# A Nanobody Against the Molybdopterin Synthase Sulfur Carrier Subunit

The nanobody covers a patch of the bacterial molybdopterin synthase sulfur carrier subunit formed by a strand, the following loop and one face of a helix. Aliphatic side chains lie there among acidic and basic ones. All structures and binding outcomes described here are computed predictions, not laboratory measurements.

Target sequence: MNLTIKYYAFLRDKAGVSSEVIDVDIRTAEELYNLLNEKYQFQIDKSQLRVAVNDEFVDFNTSLVGNDKVVFIPPVAGG

Starting nanobody: DVQLQASGGGSVQAGGSLRLSCVASQNVSRMNLLGWYRQVPGSQRERVALIFQGEPEYAGSVEGRFTISRDNAKNSIYLQMNNLKPEDSAVYYCRALRGGGYWGQGTQVTVSS

Co-folded model of the target and the binder:
């Protein structure tokens, strides 16, 4: 399935891009994160992140479908 | 689940070549990421090469000398290692990732000067 991924803060710095479209065979937001963590070596556990799909915050066990827009939101320093 | 079996390690002199093989129990063409890692005792496992969406990437220390490839018909992933150096000595592991990640057993590579 094709997915649009957006990265912020240090995830964007690690990925080297703020956004990308990828074609992958995964089922859930967790599986997507595991893949991207392997590729970019974010080295942060998903429990420290929030994920949004199509502008709605969701659990990491949420199923994805083609053309979903997925945003991983890391913790921010300070307020 | 995908089971992985790595082989092809051995001893070679510096400047030599080896080809590592990793056989998967399922089609490697369906994996989102395929990779090779290595580990020297007392250090963390280091990424050497990967294929993501058909594009190979390499660690800077091996770029131009190592080539990752796959043979979908044999469900196999390869690492061709040319112009080997003593610092390439390590246990090499293969990895495949679709939703969950899988590791192969390691294979020892020893390069003598």
């Amino acid at each position: 399935m094709n997915l649009t991924i957006k990265y912020y803060a240090f995830l964007r710095d690690k990925a080297g891009v703020s956004s990308e479209v990828i074609d992958v065979d995964i089922r859930t937001a967790e599986e997507l994160y595991n893949l991207l963590n392997e590729k970019y070596q974010f080295q942060i556990d998903k429990s420290q992140l929030r994920v949004a799909v199509n502008d709605e915050f969701v659990d990491f066990n949420t199923s994805l479908v083609g053309n979903d827009k997925v945003v991983f939101i890391p913790p921010v320093a300070g307020g | 689940d995908v089971q992985l079996q790595a082989s092809g390690g051995g001893s070679v002199q510096a400047g030599g070549s080896l080809r590592l093989s990793c056989v998967a129990s399922q089609n490697v063409s369906r994996m989102n990421l395929l990779g090779w890692y290595r580990q020297v005792p007392g250090s963390q496992r280091e990424r050497v090469a990967l294929i993501f969406q058909g594009e190979p990437e390499y660690a800077g220390s091996v770029e131009g000398r190592f080539t990752i490839s796959r043979d979908n018909a044999k469900n196999s992933i390869y690492l061709q290692m040319n112009n080997l150096k003593p610092e390439d000595s390590a246990v090499y592991y293969c990895r495949a990732l679709r939703g969950g990640g899988y590791w192969g057993q390691g294979t020892q590579v020893t390069v003598s000067s």

Numbering is sequential along each chain and follows no antibody scheme. Residues belong to the binder unless marked as the target's. Initially, the binding loops CDR1 and CDR2 lie across target Ile22, Val24, Leu35 and Lys39, while CDR3 reaches target Asp25, Leu35 and Glu38. Each trial modifies the parent sequence, meaning the best design so far, and is compared with it.

## CDR2 and the flanking loops

Trial 1 makes the substitution F52V in CDR2, where Phe52 rests against target Ile22, Leu35 and Lys39. The predicted result is a setback, and the parent sequence stands. Of those partners, Val52 keeps only target Lys39, and Leu33 and Arg47 each lose a contact with the helix. Valine is probably too short to span strand and helix.

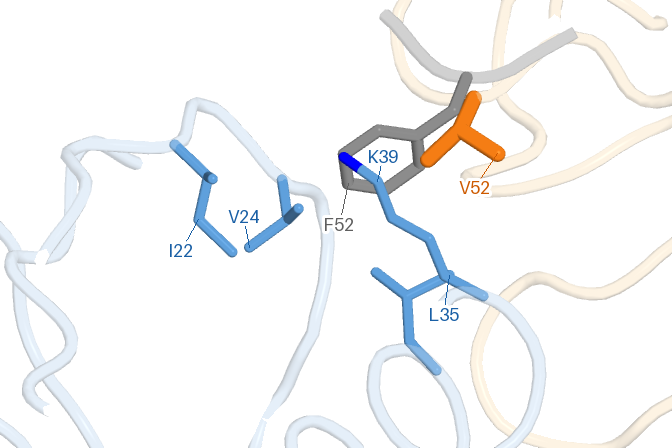
F52V with target Ile22, Val24, Leu35 and Lys39, showing the old side chain in gray, the new in orange and target residues in blue. Here and below, any dashes link polar atoms that lie close in one sampled model; only those that persist from model to model count as bonds in the text.

Trial 2 introduces M31F in CDR1, where Met31 has no stable contact with the target. Under M31F, predicted binding is better, and the substitution is carried forward. Phe31 makes no stable contact either, so the contacts do not explain the gain.

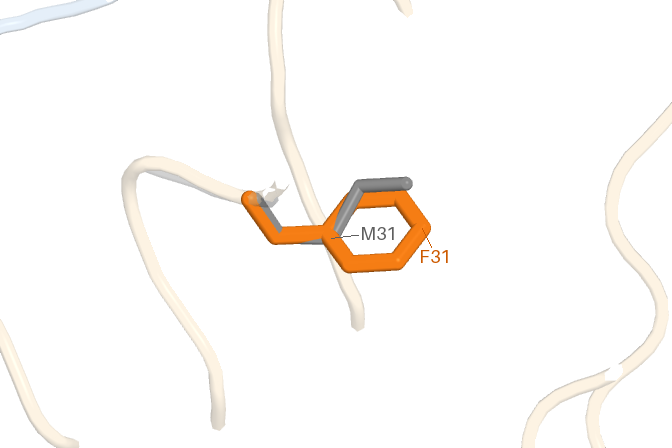
M31F, with no target residue near enough to draw.

Trial 3 pairs E55Q in CDR2 with G99Y in CDR3. Glu55 has no lasting target partner, and Gly99 only grazes target Glu31. The variant looks like a better binder in the prediction, and both substitutions are kept. Gln55 remains unengaged, whereas Tyr99 hydrogen-bonds to target Asp25 and lies against target Asp25, Ile26, Arg27 and Glu31. Covering this loop may help, although neither substitution is tested alone.

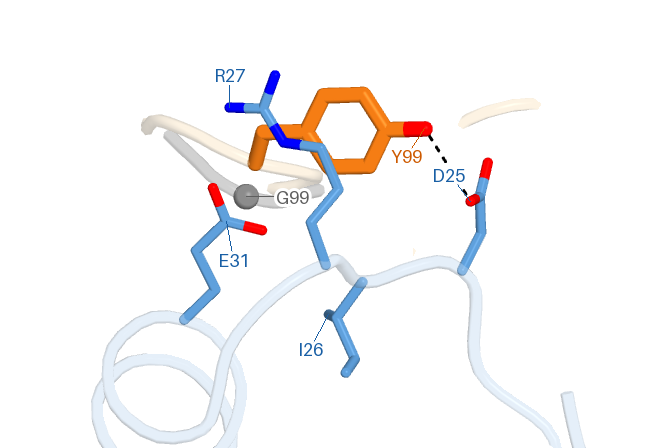
G99Y with target Asp25, Ile26, Arg27 and Glu31.

## The helix face and the adjoining loop

Trial 4 combines L33Y in CDR1 with F52M. Leu33 touches target Leu35, Glu38 and Lys39, while Phe52 now meets target Val24 as well as its original partners. For this pair, predicted binding is lower, and neither is retained. Tyr33 keeps the same neighbors, but Met52 loses target Ile22 and Val24. Poorer coverage of the strand is a plausible cause, though the bulkier tyrosine could contribute.

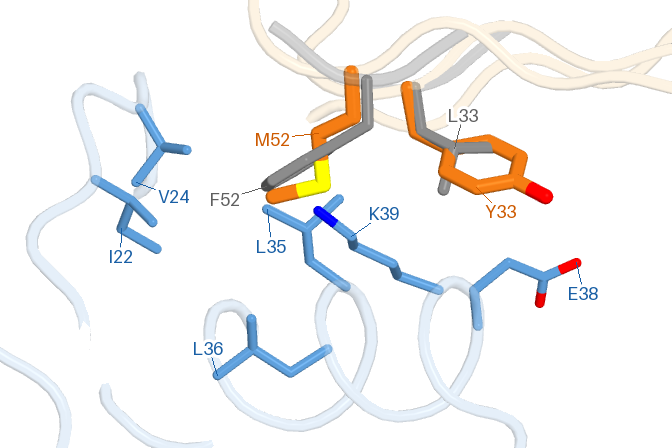
L33Y and F52M with target Ile22, Val24, Leu35, Glu38 and Lys39.

Trial 5 joins L50V in CDR2 with Y99R. Leu50 brushes target Lys39, and Tyr99 covers the target loop. If both are applied, binding is expected to fall sharply, so the parent sequence stays. Val50 has no stable contact, and Arg47 loses its hydrogen bond to the backbone of target Glu38. Arg99 forms a salt bridge with target Asp25 but sits near target Arg27, where repulsion between positive charges may offset that attraction.

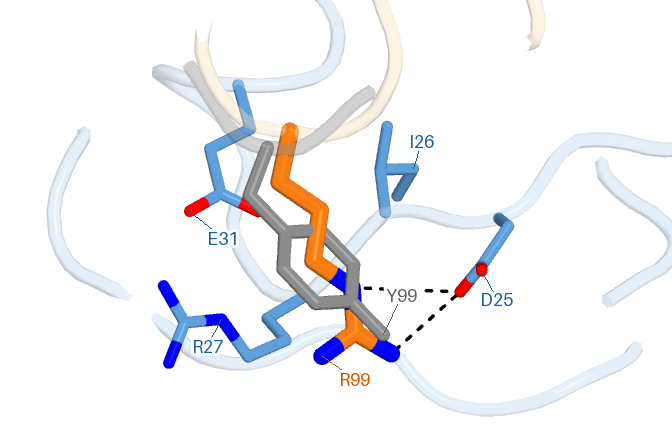
Y99R with target Asp25, Ile26, Arg27 and Glu31.

Trial 6 makes N32V and F52D. Asn32 in CDR1 contacts target Val24, Asp25 and Leu35 and hydrogen-bonds to that aspartate's backbone, while Phe52 spans strand and helix. The prediction amounts to a large setback, and the pair is discarded. The variant cannot be placed reliably, so its contacts are unknown. Removing an amide while bringing a charge to an aliphatic surface could disrupt the interface.

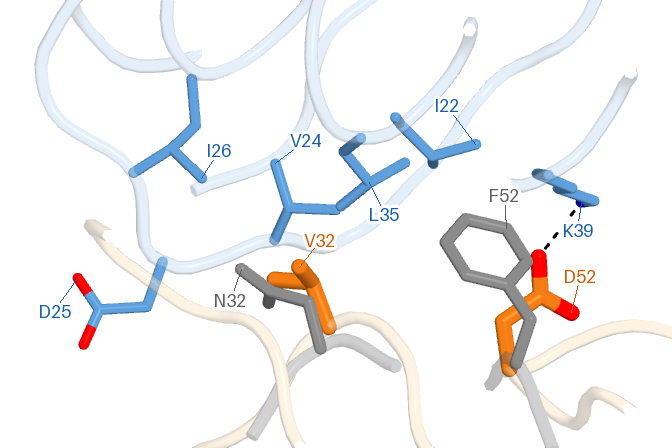
N32V and F52D with target Ile22, Val24, Asp25, Leu35 and Lys39.

## Around target Glu38 and Asp25

Trial 7 introduces R95W in CDR3, where Arg95 lies against target Glu38 and forms a salt bridge with it. Under R95W, modelled binding is worse, and arginine stays. Trp95 still touches the glutamate but cannot pair with its charge, and Leu97 loses contact with the same residue. The position probably needs positive charge more than bulk.

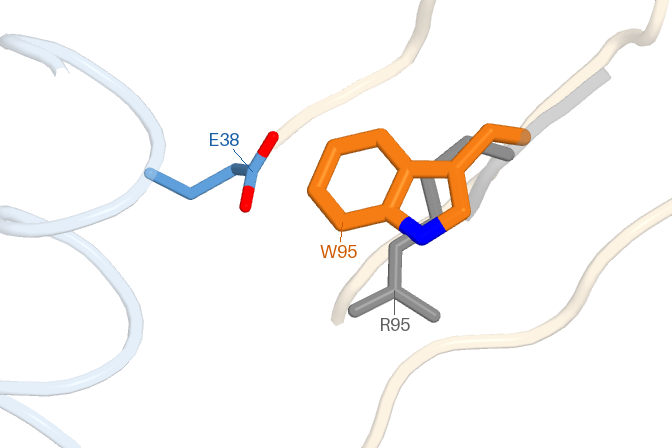
R95W with target Glu38.

Trial 8 makes L97V in CDR3, where Leu97 contacts target Leu35 and Glu38. The L97V variant looks like a better binder in the model and becomes the parent sequence. Val97 touches only target Leu35, and Phe52 loses target Val24. A smaller side chain may fit more comfortably, but the contacts alone do not account for the gain.

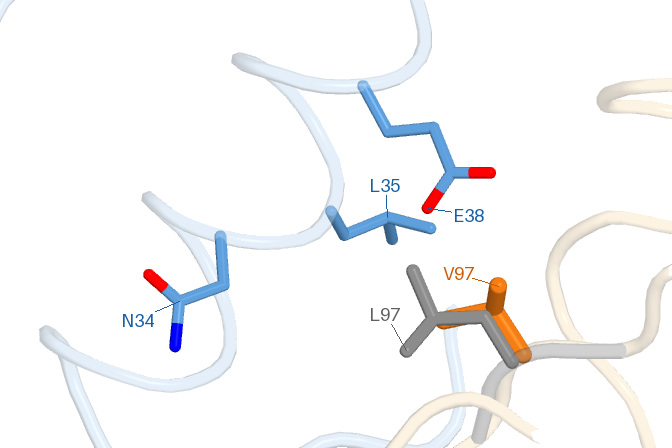
L97V with target Asn34, Leu35 and Glu38.

Trial 9 tests R30K in CDR1, where Arg30 has only marginal contact with target Asp25. For R30K, predicted binding is about steady, and the parent sequence is unchanged. Lys30 is equally peripheral and keeps the positive charge, which probably explains the similarity.

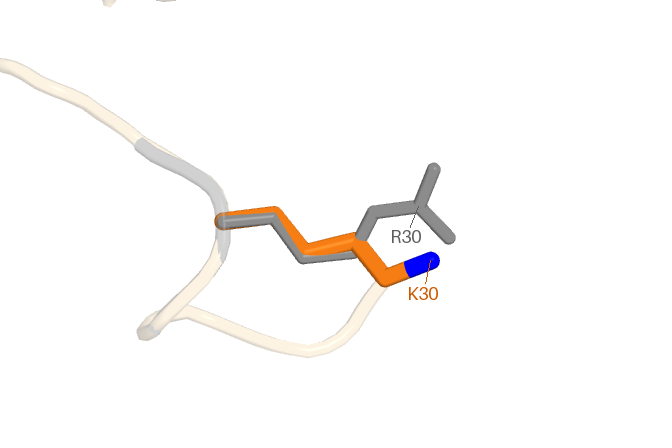
R30K, with no target residue near enough to draw.

Trial 10 introduces R98Y in CDR3, where Arg98 forms a salt bridge with target Asp25. If R98Y is applied, binding is predicted to go down, so it is set aside. Tyr98 rests on the aspartate and hydrogen-bonds to it, but a neutral hydroxyl seems a poor replacement for the complementary charge.

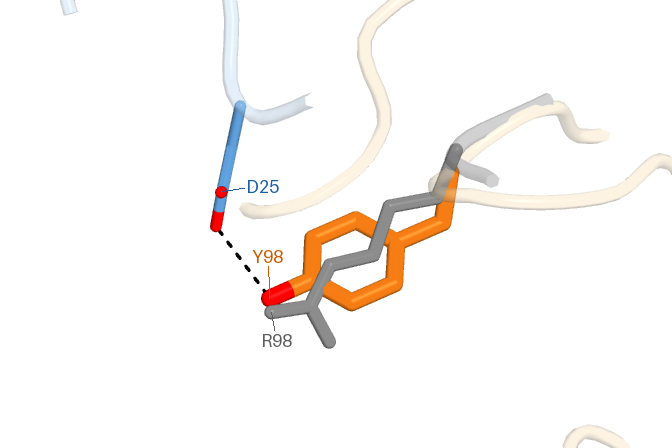
R98Y with target Asp25.

## Across the strand, loop and helix

Trial 11 combines R30Y, N32Y, L33Y and Y99F. Arg30 grazes target Asp25, Asn32 and Tyr99 hydrogen-bond to it, and Leu33 lies on the target helix. In sum, this is a large predicted setback, and nothing is kept. Tyr30 is unengaged, Tyr33 loses target Leu35, and Phe99, lacking a hydroxyl, loses target Asp25. Tyr32 preserves the backbone bond and adds target Ile26. Crowding in CDR1 and the lost polar contact may both matter.

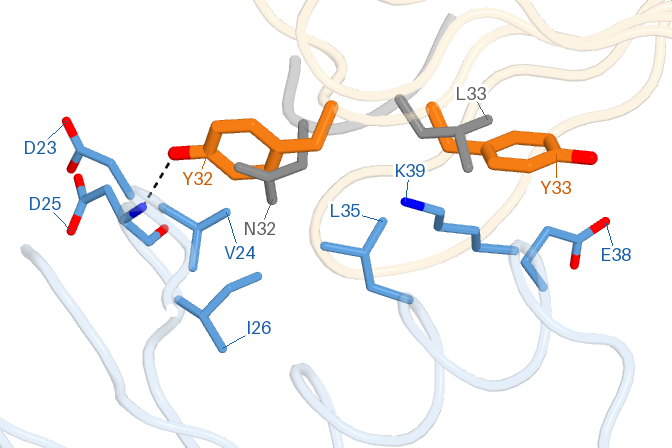
N32Y and L33Y with target Val24, Asp25, Ile26, Leu35, Glu38 and Lys39.

Trial 12 makes V28I and F31M in CDR1, with Y99G and G100S in CDR3. Of the old residues, only Tyr99 engages the target, along its loop. Under these substitutions, predicted binding is essentially unaffected, and the parent sequence stands. Gly99 merely skims the loop, and the other three make no stable contact. However, Arg30 takes over from Arg98 in the salt bridge to target Asp25, and Leu50 settles against target Lys39. These shifts may compensate for the missing ring.

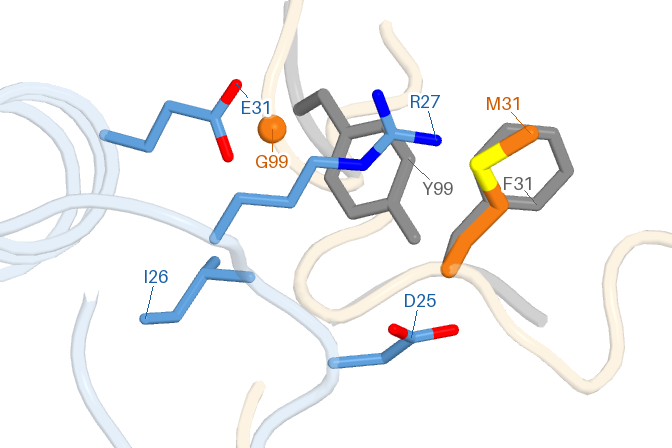
Y99G and F31M with target Asp25, Ile26, Arg27 and Glu31.

Trial 13 applies F52V to the current parent sequence, in which Phe52 touches target Ile22, Leu35 and Lys39. The modelled variant looks like a far worse binder and is dropped. Val52 again reaches only target Lys39. In addition, Leu33 loses that lysine, Val97 loses target Leu35, and Gln53 loses its bond to the backbone of target Asp23. The phenyl ring thus appears to help seat its neighbors.

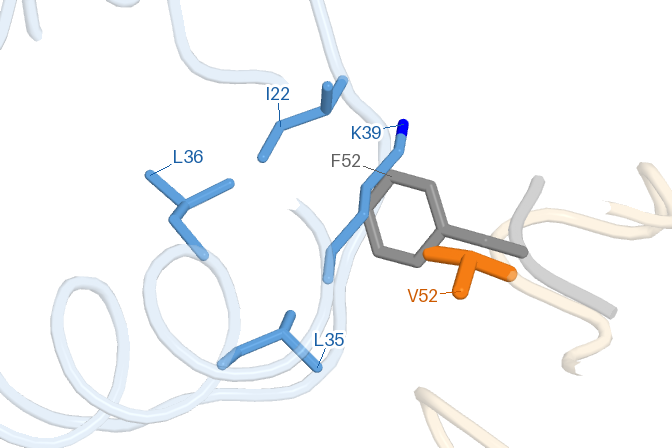
F52V with target Ile22, Leu35, Leu36 and Lys39.

Trial 14 combines N32H, F52Y, V97N and Y99H. Asn32 and Tyr99 hydrogen-bond to target Asp25, while Phe52 and Val97 share target Leu35. For this set, computed binding is much lower, and the parent sequence is retained. Both histidines largely preserve the earlier contacts. Tyr52, however, loses target Ile22 and Leu35, and Asn97 trades that leucine for a hydrogen bond to target Glu38. Added polarity at the aliphatic patch is a likely cause, though no substitution is isolated.

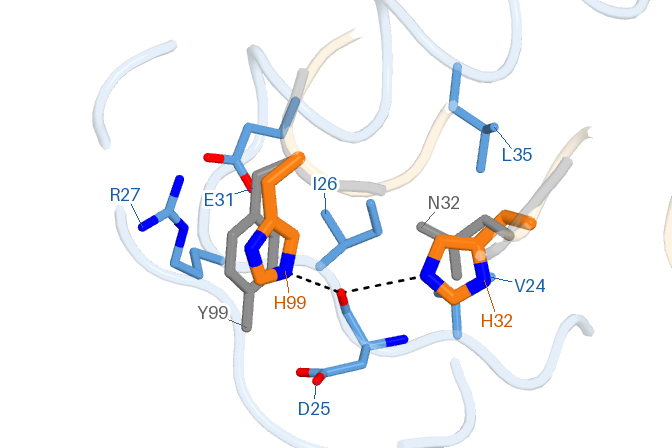
Y99H and N32H with target Val24, Asp25, Ile26, Arg27, Glu31 and Leu35.

Trial 15 makes V28I, F31M, Y58V and Y99H. Val28, Phe31 and the CDR2 residue Tyr58 lack stable target contacts, while Tyr99 covers the target loop. If these are applied, binding is expected to go up, and all four are adopted. His99 keeps the tyrosine's partners and hydrogen-bonds to both target Asp25 and Arg27. The other new residues remain unengaged, but Leu50 and Arg98 gain packing against target Lys39 and Asp25, respectively. A neutral imidazole can both donate and accept hydrogen bonds, which may suit this loop of mixed charge, although its share of the gain is unresolved.

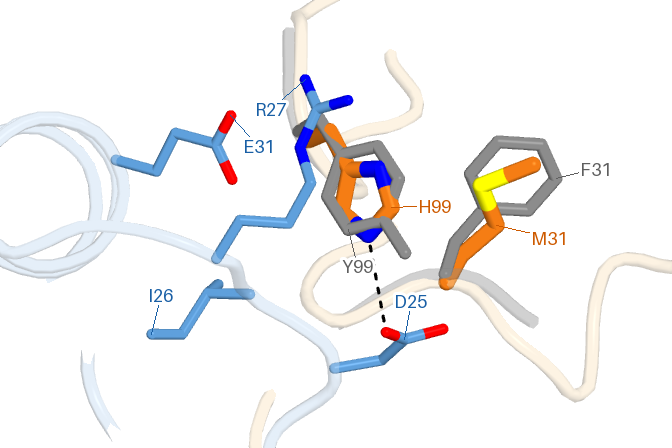
Y99H and F31M with target Asp25, Ile26, Arg27 and Glu31.

Trial 16 combines R30K, L50P, F52Y and E57Q. Arg30 now forms a salt bridge with target Asp25. Leu50, Phe52 and Glu57 of CDR2 all meet target Lys39, the last through a salt bridge. The predicted outcome is a large setback, and none is carried forward. Both salt bridges disappear, Pro50 disengages, and Tyr52 leaves target Ile22 and Leu35 to bond with the backbone of target Glu38. Lost charge pairing, lost hydrophobic contact and backbone strain from proline could each contribute.

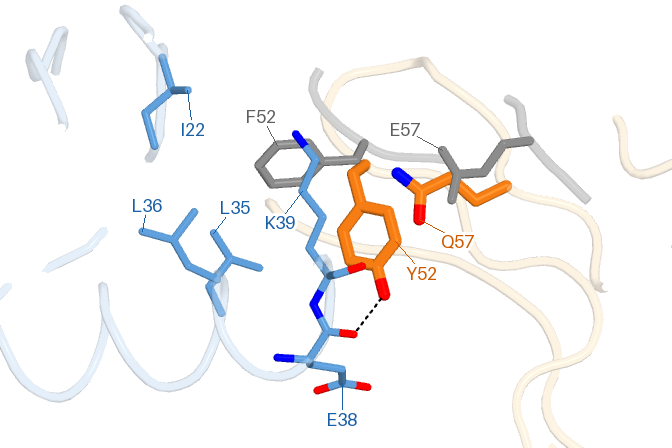
F52Y and E57Q with target Ile22, Leu35, Glu38 and Lys39.

## The interface as a whole

The best design comes from trial 15 and is predicted to bind far better than the starting nanobody, with a confidently modelled interface. It differs from the start by V28I, E55Q, Y58V, L97V and G99H.

Final nanobody: DVQLQASGGGSVQAGGSLRLSCVASQNISRMNLLGWYRQVPGSQRERVALIFQGQPEVAGSVEGRFTISRDNAKNSIYLQMNNLKPEDSAVYYCRAVRHGGYWGQGTQVTVSS

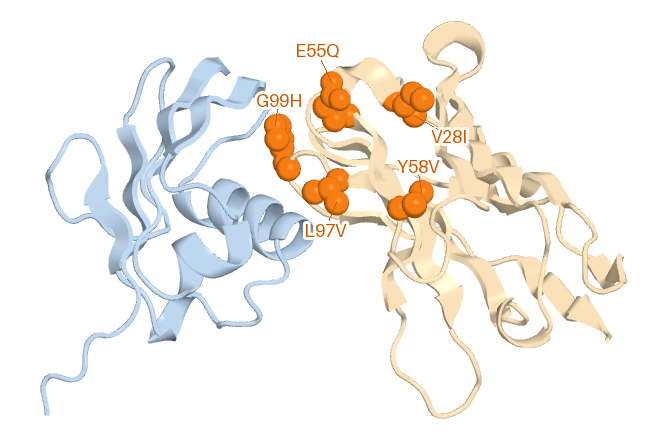
The final complex, with the target in pale blue, the binder in pale orange and side chains that differ from the start as orange spheres.

The predictions favor a hydrophobic center, with Phe52 spanning target Ile22, Leu35 and Lys39 and Leu33 beside it. Every variant replacing either residue fares worse, though only F52V is tested alone. Valine is preferred to leucine at position 97.

Around this center, the favored design keeps complementary charges: Arg95 for target Glu38, Glu57 for target Lys39, and Arg30 and Arg98 for target Asp25. Asn32, Gln53 and framework Arg47 hydrogen-bond to the target backbone, and framework Tyr37 to target Glu38. At position 99, a ring capable of hydrogen bonding, such as histidine or tyrosine, appears to suit the target loop, although glycine is tolerated in one combination.

The predictions argue against shrinking Phe52 or exchanging Arg95 or Arg98 for aromatic residues. Less certainly, since the evidence comes from combined substitutions, they disfavor polar groups at positions 52 and 97, bulky rings at 32 and 33, and a positive charge at 99 beside target Arg27.